# Shaping a minibinder against an AMP-binding enzyme domain

The target is a bacterial protein containing an AMP-binding enzyme C-terminal domain, and the sequence here may cover just that domain. The binding site spans helices, strands and loops, mixing charged side chains with hydrophobic patches.

Target sequence: MYPNELEDVLAALPGVLQCAAIGVPDEKSGEVIKVFIVVKPGMTVTKEQVMEHMRANVTGYKVPRQIEFRDALPTTNVGKILRRELRDEELKKQGLKKIA

Starting binder, with 82 residues and three helices: NKKERKKKKKYYEYLEKKFRKRAKKLIKKAFKRKGKAGEATDKIINLYAVLIQDEFYDYLEDSPDGNPEDILEMAVDYYLNQ

Predicted starting complex, target first:
């Protein structure tokens, strides 16, 4: 999945400070989209608001099935979001690891 | 600009389509090399293919003029290292 389109759409939702989109393996559909959202201080963004916004702007499997709100996202020293770390977290949740 | 973003999107969609089957082939090969061929179910191959394809895009974003074949191999190695 090419994440830039989804992240651009998410960033346009009022109250979103930072966001990231990753693909997550799914038994039924093969892949679902998970998004991570950091909300601006003093603002509120609900799961329902995110879903309404995304359904209006993307189609098909690109509509997120999983939404996680966080206080911060993993970044480099220059502020680039590290999607690899988010994927590694999801790999661990599935009970999988890099094969040895 | 808009034309450049559209060209980049089309290029990445072409690469995704071209390398999807190759990524799955490399995944199967890695499991066989580790003596785990019986664990390489369609479900498990798809799981790693999803992760590897996203990693491939991250590498390609950092090295847009890089050889896509080499970049795919780097992404495979991250999850299925030798």

All structures and outcomes here come from computer prediction, and no binding has been measured. Each round tests one or more mutations on the template, the top-ranked design at that point.

## The second helix and the tail

What does methionine do in place of Asn46, on the binder's second helix? The prediction hardly moves, and the template keeps asparagine. Asn46 hydrogen-bonds to the backbone of the target's Gly30. Methionine gives up that bond but still rests against the glycine, suggesting that the bond is dispensable.

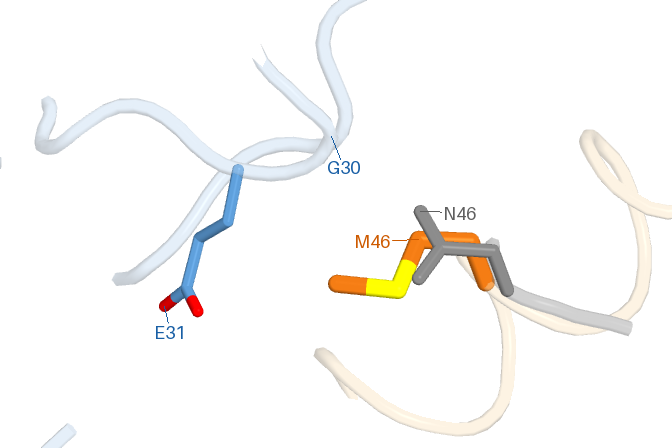
Methionine (orange) in place of Asn46 (gray), with the target's Gly30 and Glu31 in blue. Dashes in these pictures mark polar contacts in a single prediction; the text follows the consensus of the predictions, so the two can differ.

How about asparagine in place of Gln82, at the binder's tip? This mutation is predicted to be harmless but no help, and is not kept. Neither amide makes a lasting contact with the target.

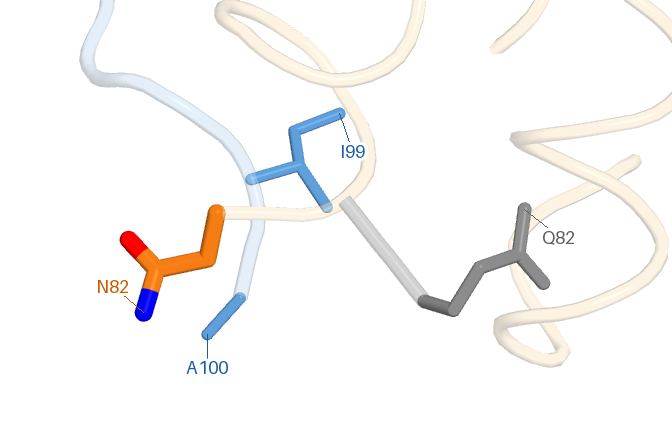
Asparagine in place of Gln82 near the target's Ile99 and Ala100, with the old binder overlaid on the new pose.

## Around the target's arginine-rich helix

What happens with glutamine in place of both Leu51 and Glu55, plus isoleucine in place of Leu80 on the third helix? The variant comes out behind in the prediction. Gln51 loses leucine's contact with the target's Leu91. Gln55 still reaches the target's Arg84 and Arg87, but without glutamate's salt bridges, and Ile80 only grazes the target's Ile99. Both hydrophobic contact and charge pairing suffer, so no single mutation can be blamed.

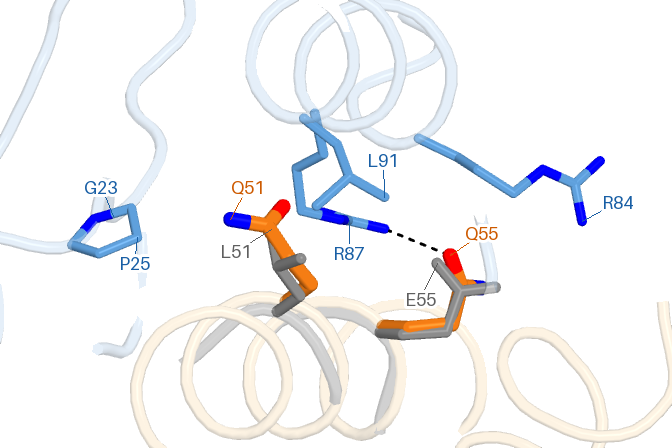
Glutamines in place of Leu51 and Glu55, with the target's Pro25, Arg84, Arg87 and Leu91.

And arginine in place of Glu55, methionine in place of Glu61 and lysine in place of Tyr78? This combination ranks far worse, and the model cannot place the binder reliably. In the template, Glu55 pairs with the target's Arg84 and Arg87, Glu61 pairs with Arg83, and Tyr78 lies against Arg84. Removing acids and adding positive charges here plausibly causes repulsion, though the individual effects cannot be separated.

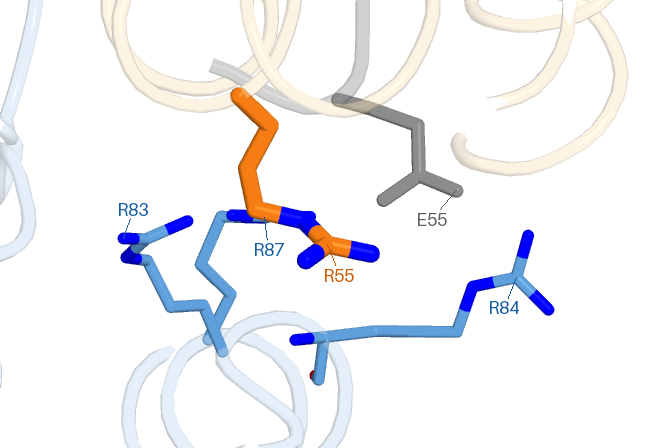
Arginine in place of Glu55, overlaid on the earlier pose beside the target's Arg83, Arg84 and Arg87.

What about phenylalanine in place of Tyr78, on its own? It scores below the template. Tyrosine touches the target's Arg84, Asp88 and Lys98 and hydrogen-bonds to Asp88, while phenylalanine retains only the Arg84 contact. The two differ by just a hydroxyl, which apparently anchors the ring.

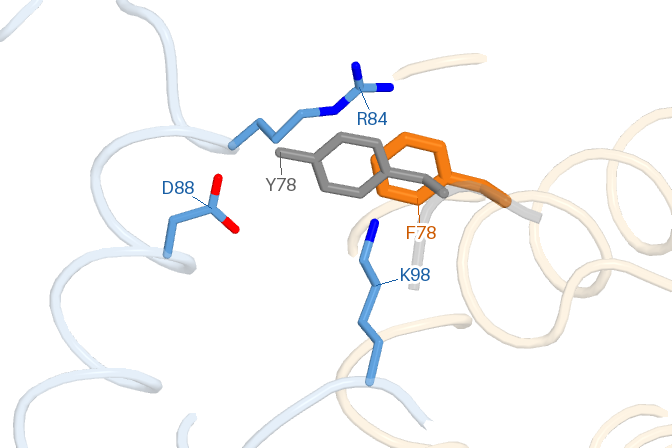
Phenylalanine in place of Tyr78, with the target's Arg84, Asp88 and Lys98.

How does asparagine fare in place of Asp58, on the second helix? It falls far behind in the prediction, with no dependable binding arrangement. Asp58 forms salt bridges with the target's Arg83 and Arg87. Asparagine is nearly the same shape but neutral, which points to the charge as the valuable feature.

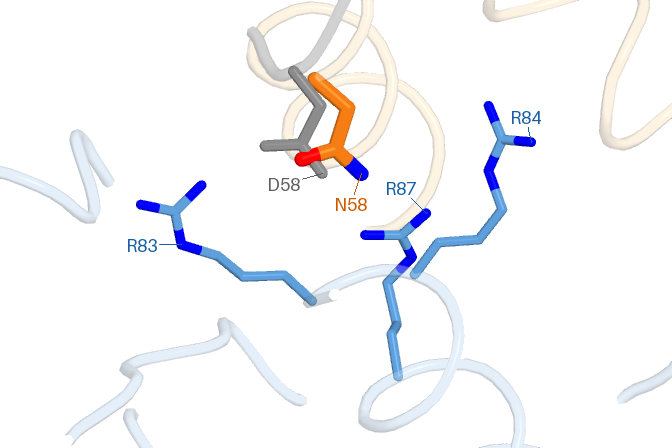
Asparagine in place of Asp58, with the target's Arg83, Arg84 and Arg87.

What follows from glutamate in place of Asp54, a turn along the same helix? It ranks level with the template, which stays unchanged. Aspartate hydrogen-bonds to the backbone of the target's Gly23, while glutamate merely touches that residue. Both lie against the target's Arg87, and both put a negative charge near its Glu31, so any repulsion there probably persists.

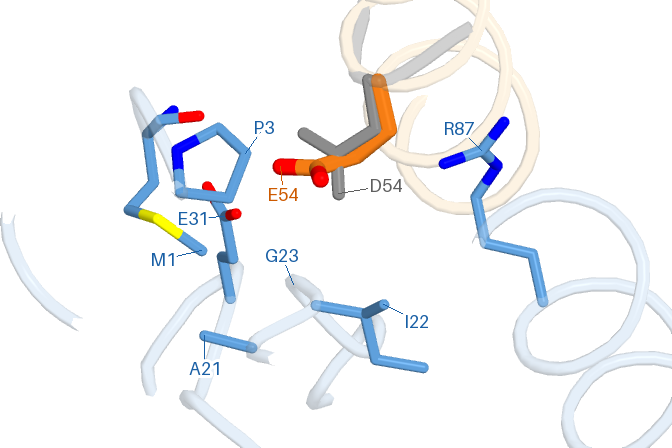
Glutamate in place of Asp54, with target residues including Gly23, Glu31 and Arg87.

## The patch around the target's Pro25

What does isoleucine do in place of Leu47, on the second helix? It is predicted to improve binding and joins the template. Both isomers touch the target's Pro25, Gln94 and Leu96, so the contacts at this position do not explain the gain. Nearby, the binder's Tyr48 now reaches the target's Leu91, hinting that the different branching lets the surfaces settle differently.

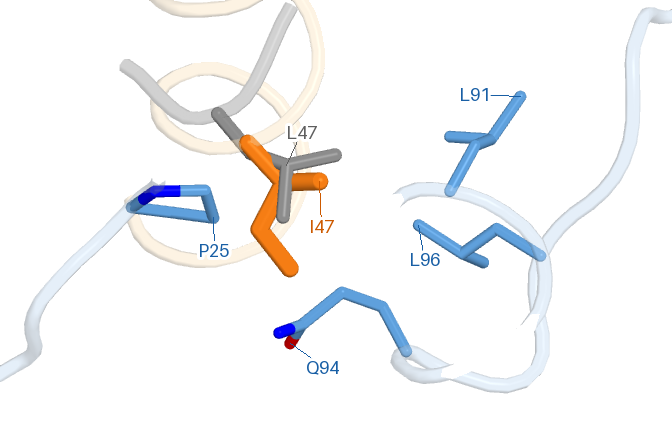
Isoleucine in place of Leu47, with the target's Pro25, Leu91, Gln94 and Leu96.

And phenylalanine in place of Leu51, one turn on? It comes out ahead in the prediction and is carried forward alongside Ile47. Leucine touches the target's Arg87 and Leu91, and phenylalanine extends that reach to Pro25 and Glu90. The broad ring probably fills the space better, meeting both hydrophobic residues and the carbon stems of charged ones.

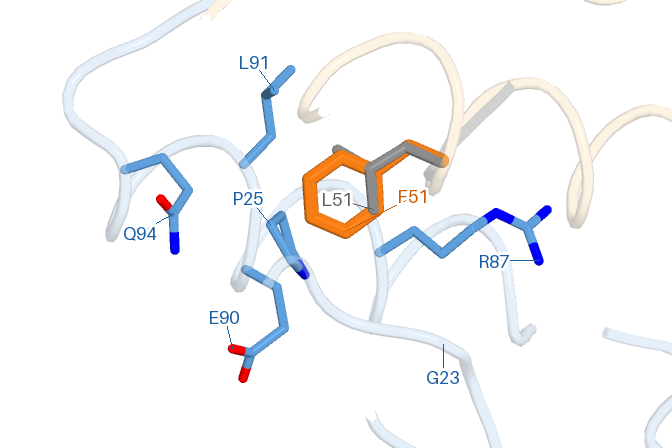
Phenylalanine in place of Leu51, with target residues including Pro25, Arg87, Glu90 and Leu91.

## The first helix and the loop after it

What about arginine in place of Lys9, on the first helix? The ranking is essentially unchanged, and lysine stays. Either residue forms a salt bridge with the target's Glu5 while sitting near its positively charged Lys62, so the electrostatics remain much the same.

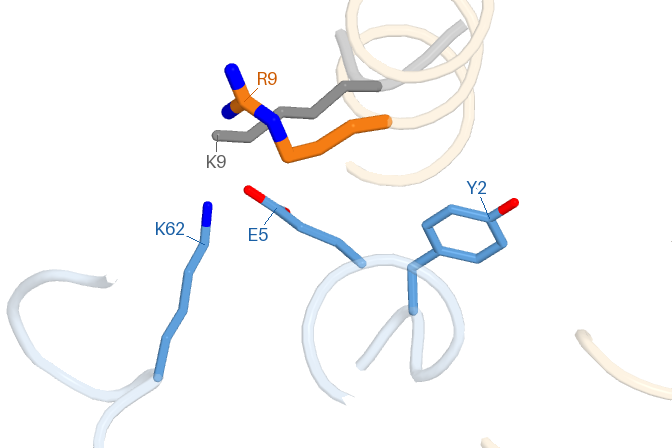
Arginine in place of Lys9, with the target's Tyr2, Glu5 and Lys62.

How does the loop respond to asparagine in place of Gly38? The mutation is predicted to be harmful. Neither residue has a steady contact with the target, although the binder's Asp54 loses a hydrogen bond to the backbone of the target's Met1. The cause is unclear, but the loop may rely on backbone angles that glycine adopts most easily.

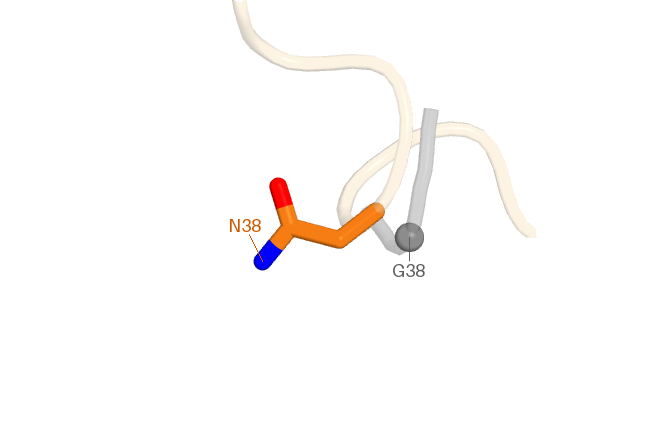
Asparagine in place of Gly38, with no target residue near enough to show.

## The middle of the interface

What comes of alanine in place of Ile47, histidine in place of Phe51 and asparagine in place of Asp54? Together they score far below the template. Alanine still touches the target's Pro25 but loses Gln94 and Leu96. Histidine hydrogen-bonds to Gln94 but loses Arg87, and Asn54 hydrogen-bonds to the target's Glu31. The new polar contacts seemingly cannot repay the lost hydrophobic surface, though each mutation's share is unknown.

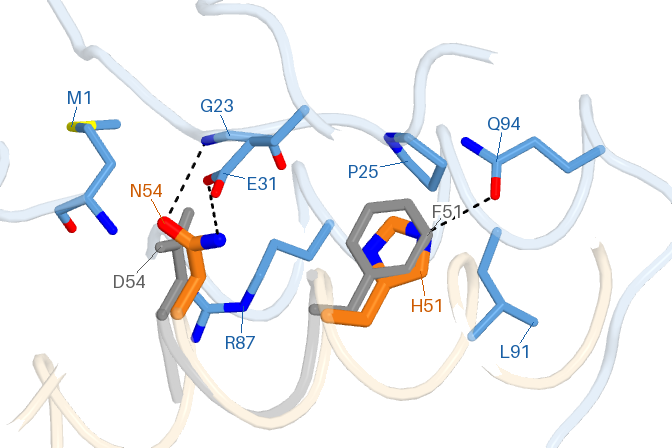
Histidine in place of Phe51 and asparagine in place of Asp54, with target residues including Pro25, Glu31, Arg87 and Gln94.

What about tryptophan in place of Asp58? It is predicted to impair binding. The ring touches the target's Pro3, Asn4, Glu7 and Arg83 and hydrogen-bonds to the backbone of Ala21, but the salt bridges with Arg83 and Arg87 are gone. These new contacts may explain why the setback is smaller than with asparagine, yet neither neutral residue matches the acid.

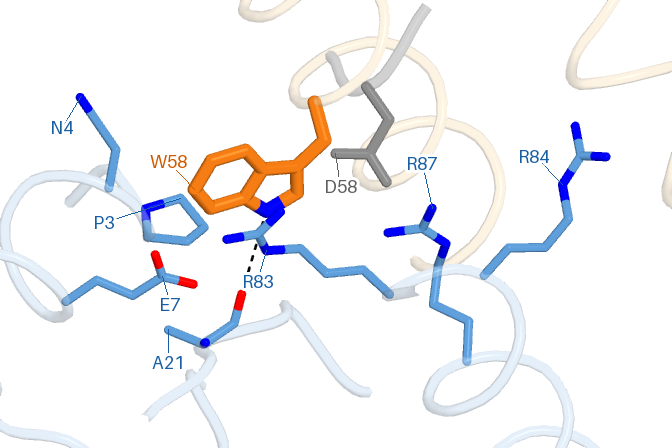
Tryptophan in place of Asp58, with target residues including Pro3, Asn4, Ala21, Arg83 and Arg87.

How does methionine fare in place of Tyr78? It ranks worse than the template. Tyrosine lies against the target's Arg84, Asp88 and Lys98, by now hydrogen-bonding to the latter two, whereas methionine only brushes Lys98. The binder's Tyr79 also loses its hydrogen bond to the target's Arg87. As with phenylalanine, a purely hydrophobic side chain seems insufficient among these charges.

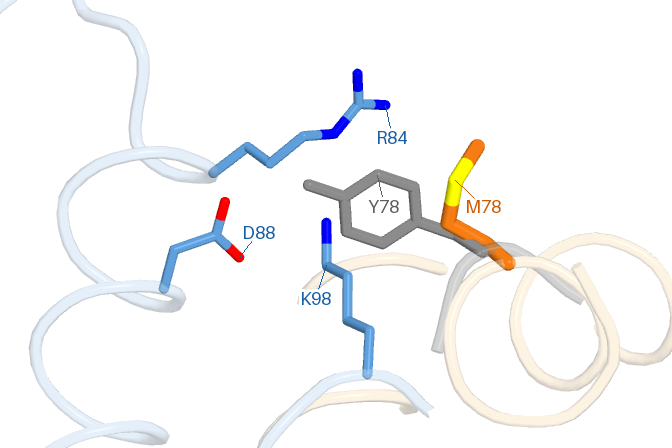
Methionine in place of Tyr78, with the target's Arg84, Asp88 and Lys98.

What happens with lysine in place of Gln53 and glycine in place of both Asp54 and Asn81? The trio scores above the template, and all three are adopted. Gln53 has no stable target contact, but lysine forms a salt bridge with the target's Glu31. Gly54 gives up aspartate's hydrogen bonds and scarcely meets the target's Arg87, yet it removes a negative charge beside Glu31. In the tail, Gly81 trades asparagine's contacts with the target's Ala100 for a backbone hydrogen bond to Ile99. Turning repulsion into attraction at Glu31 is a plausible explanation, but none of these mutations is tested alone.

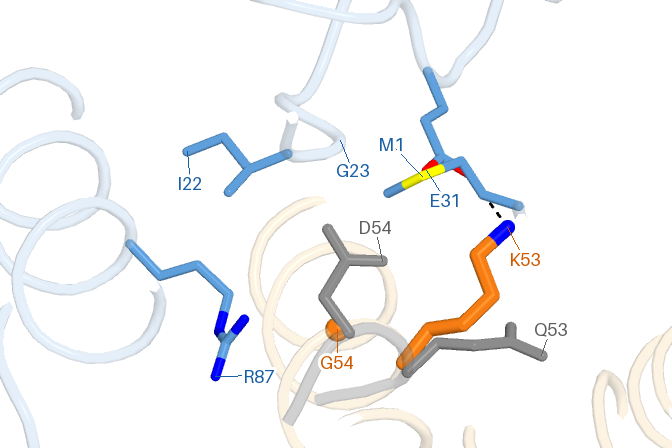
Lysine in place of Gln53 and glycine in place of Asp54, with target residues including Gly23, Glu31 and Arg87.

## The rim by the target's Glu5

What does arginine in place of Lys9 do on this template? The prediction is about even, so lysine remains. Here lysine sits near the target's Lys62 without pairing with Glu5. Arginine restores that salt bridge and no longer crowds Lys62, but these peripheral charges appear to count for little.

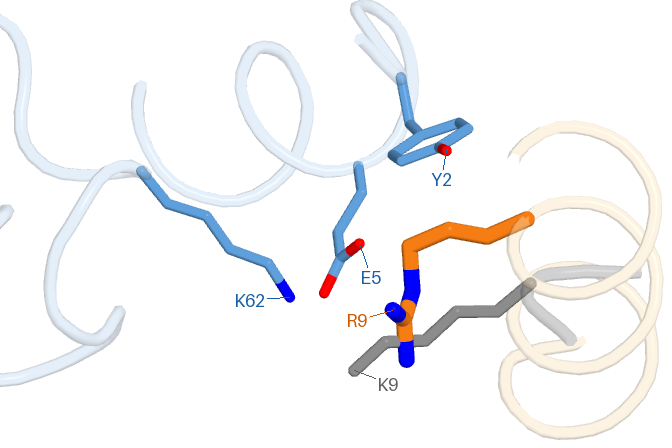
Arginine in place of Lys9 on the updated template, with the target's Tyr2, Glu5 and Lys62.

## What this target wants

The best design carries Ile47, Phe51, Lys53, Gly54 and Gly81. It ranks far better than the starting binder, and its interface is predicted with confidence.

Final sequence: NKKERKKKKKYYEYLEKKFRKRAKKLIKKAFKRKGKAGEATDKIINIYAVFIKGEFYDYLEDSPDGNPEDILEMAVDYYLGQ

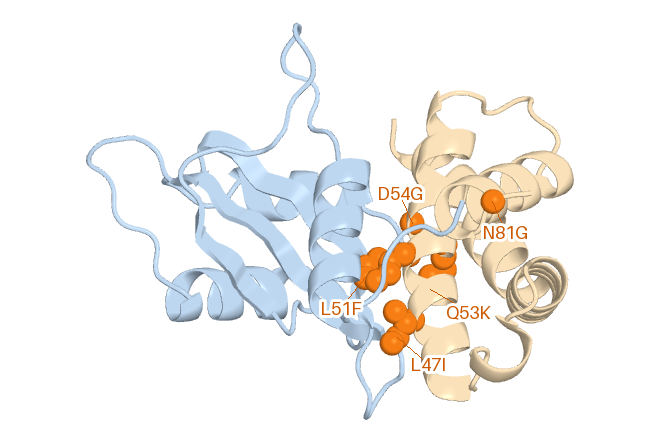
The final complex, with the target pale blue, the binder pale orange and side chains that differ from the start as orange spheres.

The predictions favor a second helix with a hydrophobic stretch followed by an acidic one. Isoleucine at binder position 47 and phenylalanine at 51 cover the target's Pro25, Leu91 and Leu96. The binder's Asp58 pairs with the target's Arg83 and Arg87, and its charge looks especially important. Glu55 and Glu61 serve the same arginine cluster, though they are only tested in combinations.

On the third helix, the predictions favor tyrosine at 78, with its hydroxyl reaching the target's Asp88. Near the target's Glu31, they lean toward lysine at binder position 53 and no acid at 54, a pairing tested only together with Gly81. Positions 9, 46 and 82 tolerate the substitutions tried.

The modelled results argue against neutralizing or reversing the acids that face the arginines, making the hydrophobic patch smaller or more polar, and removing Tyr78's hydroxyl. They also favor leaving the binder's Gly38 alone, even though it has no steady contact with the target.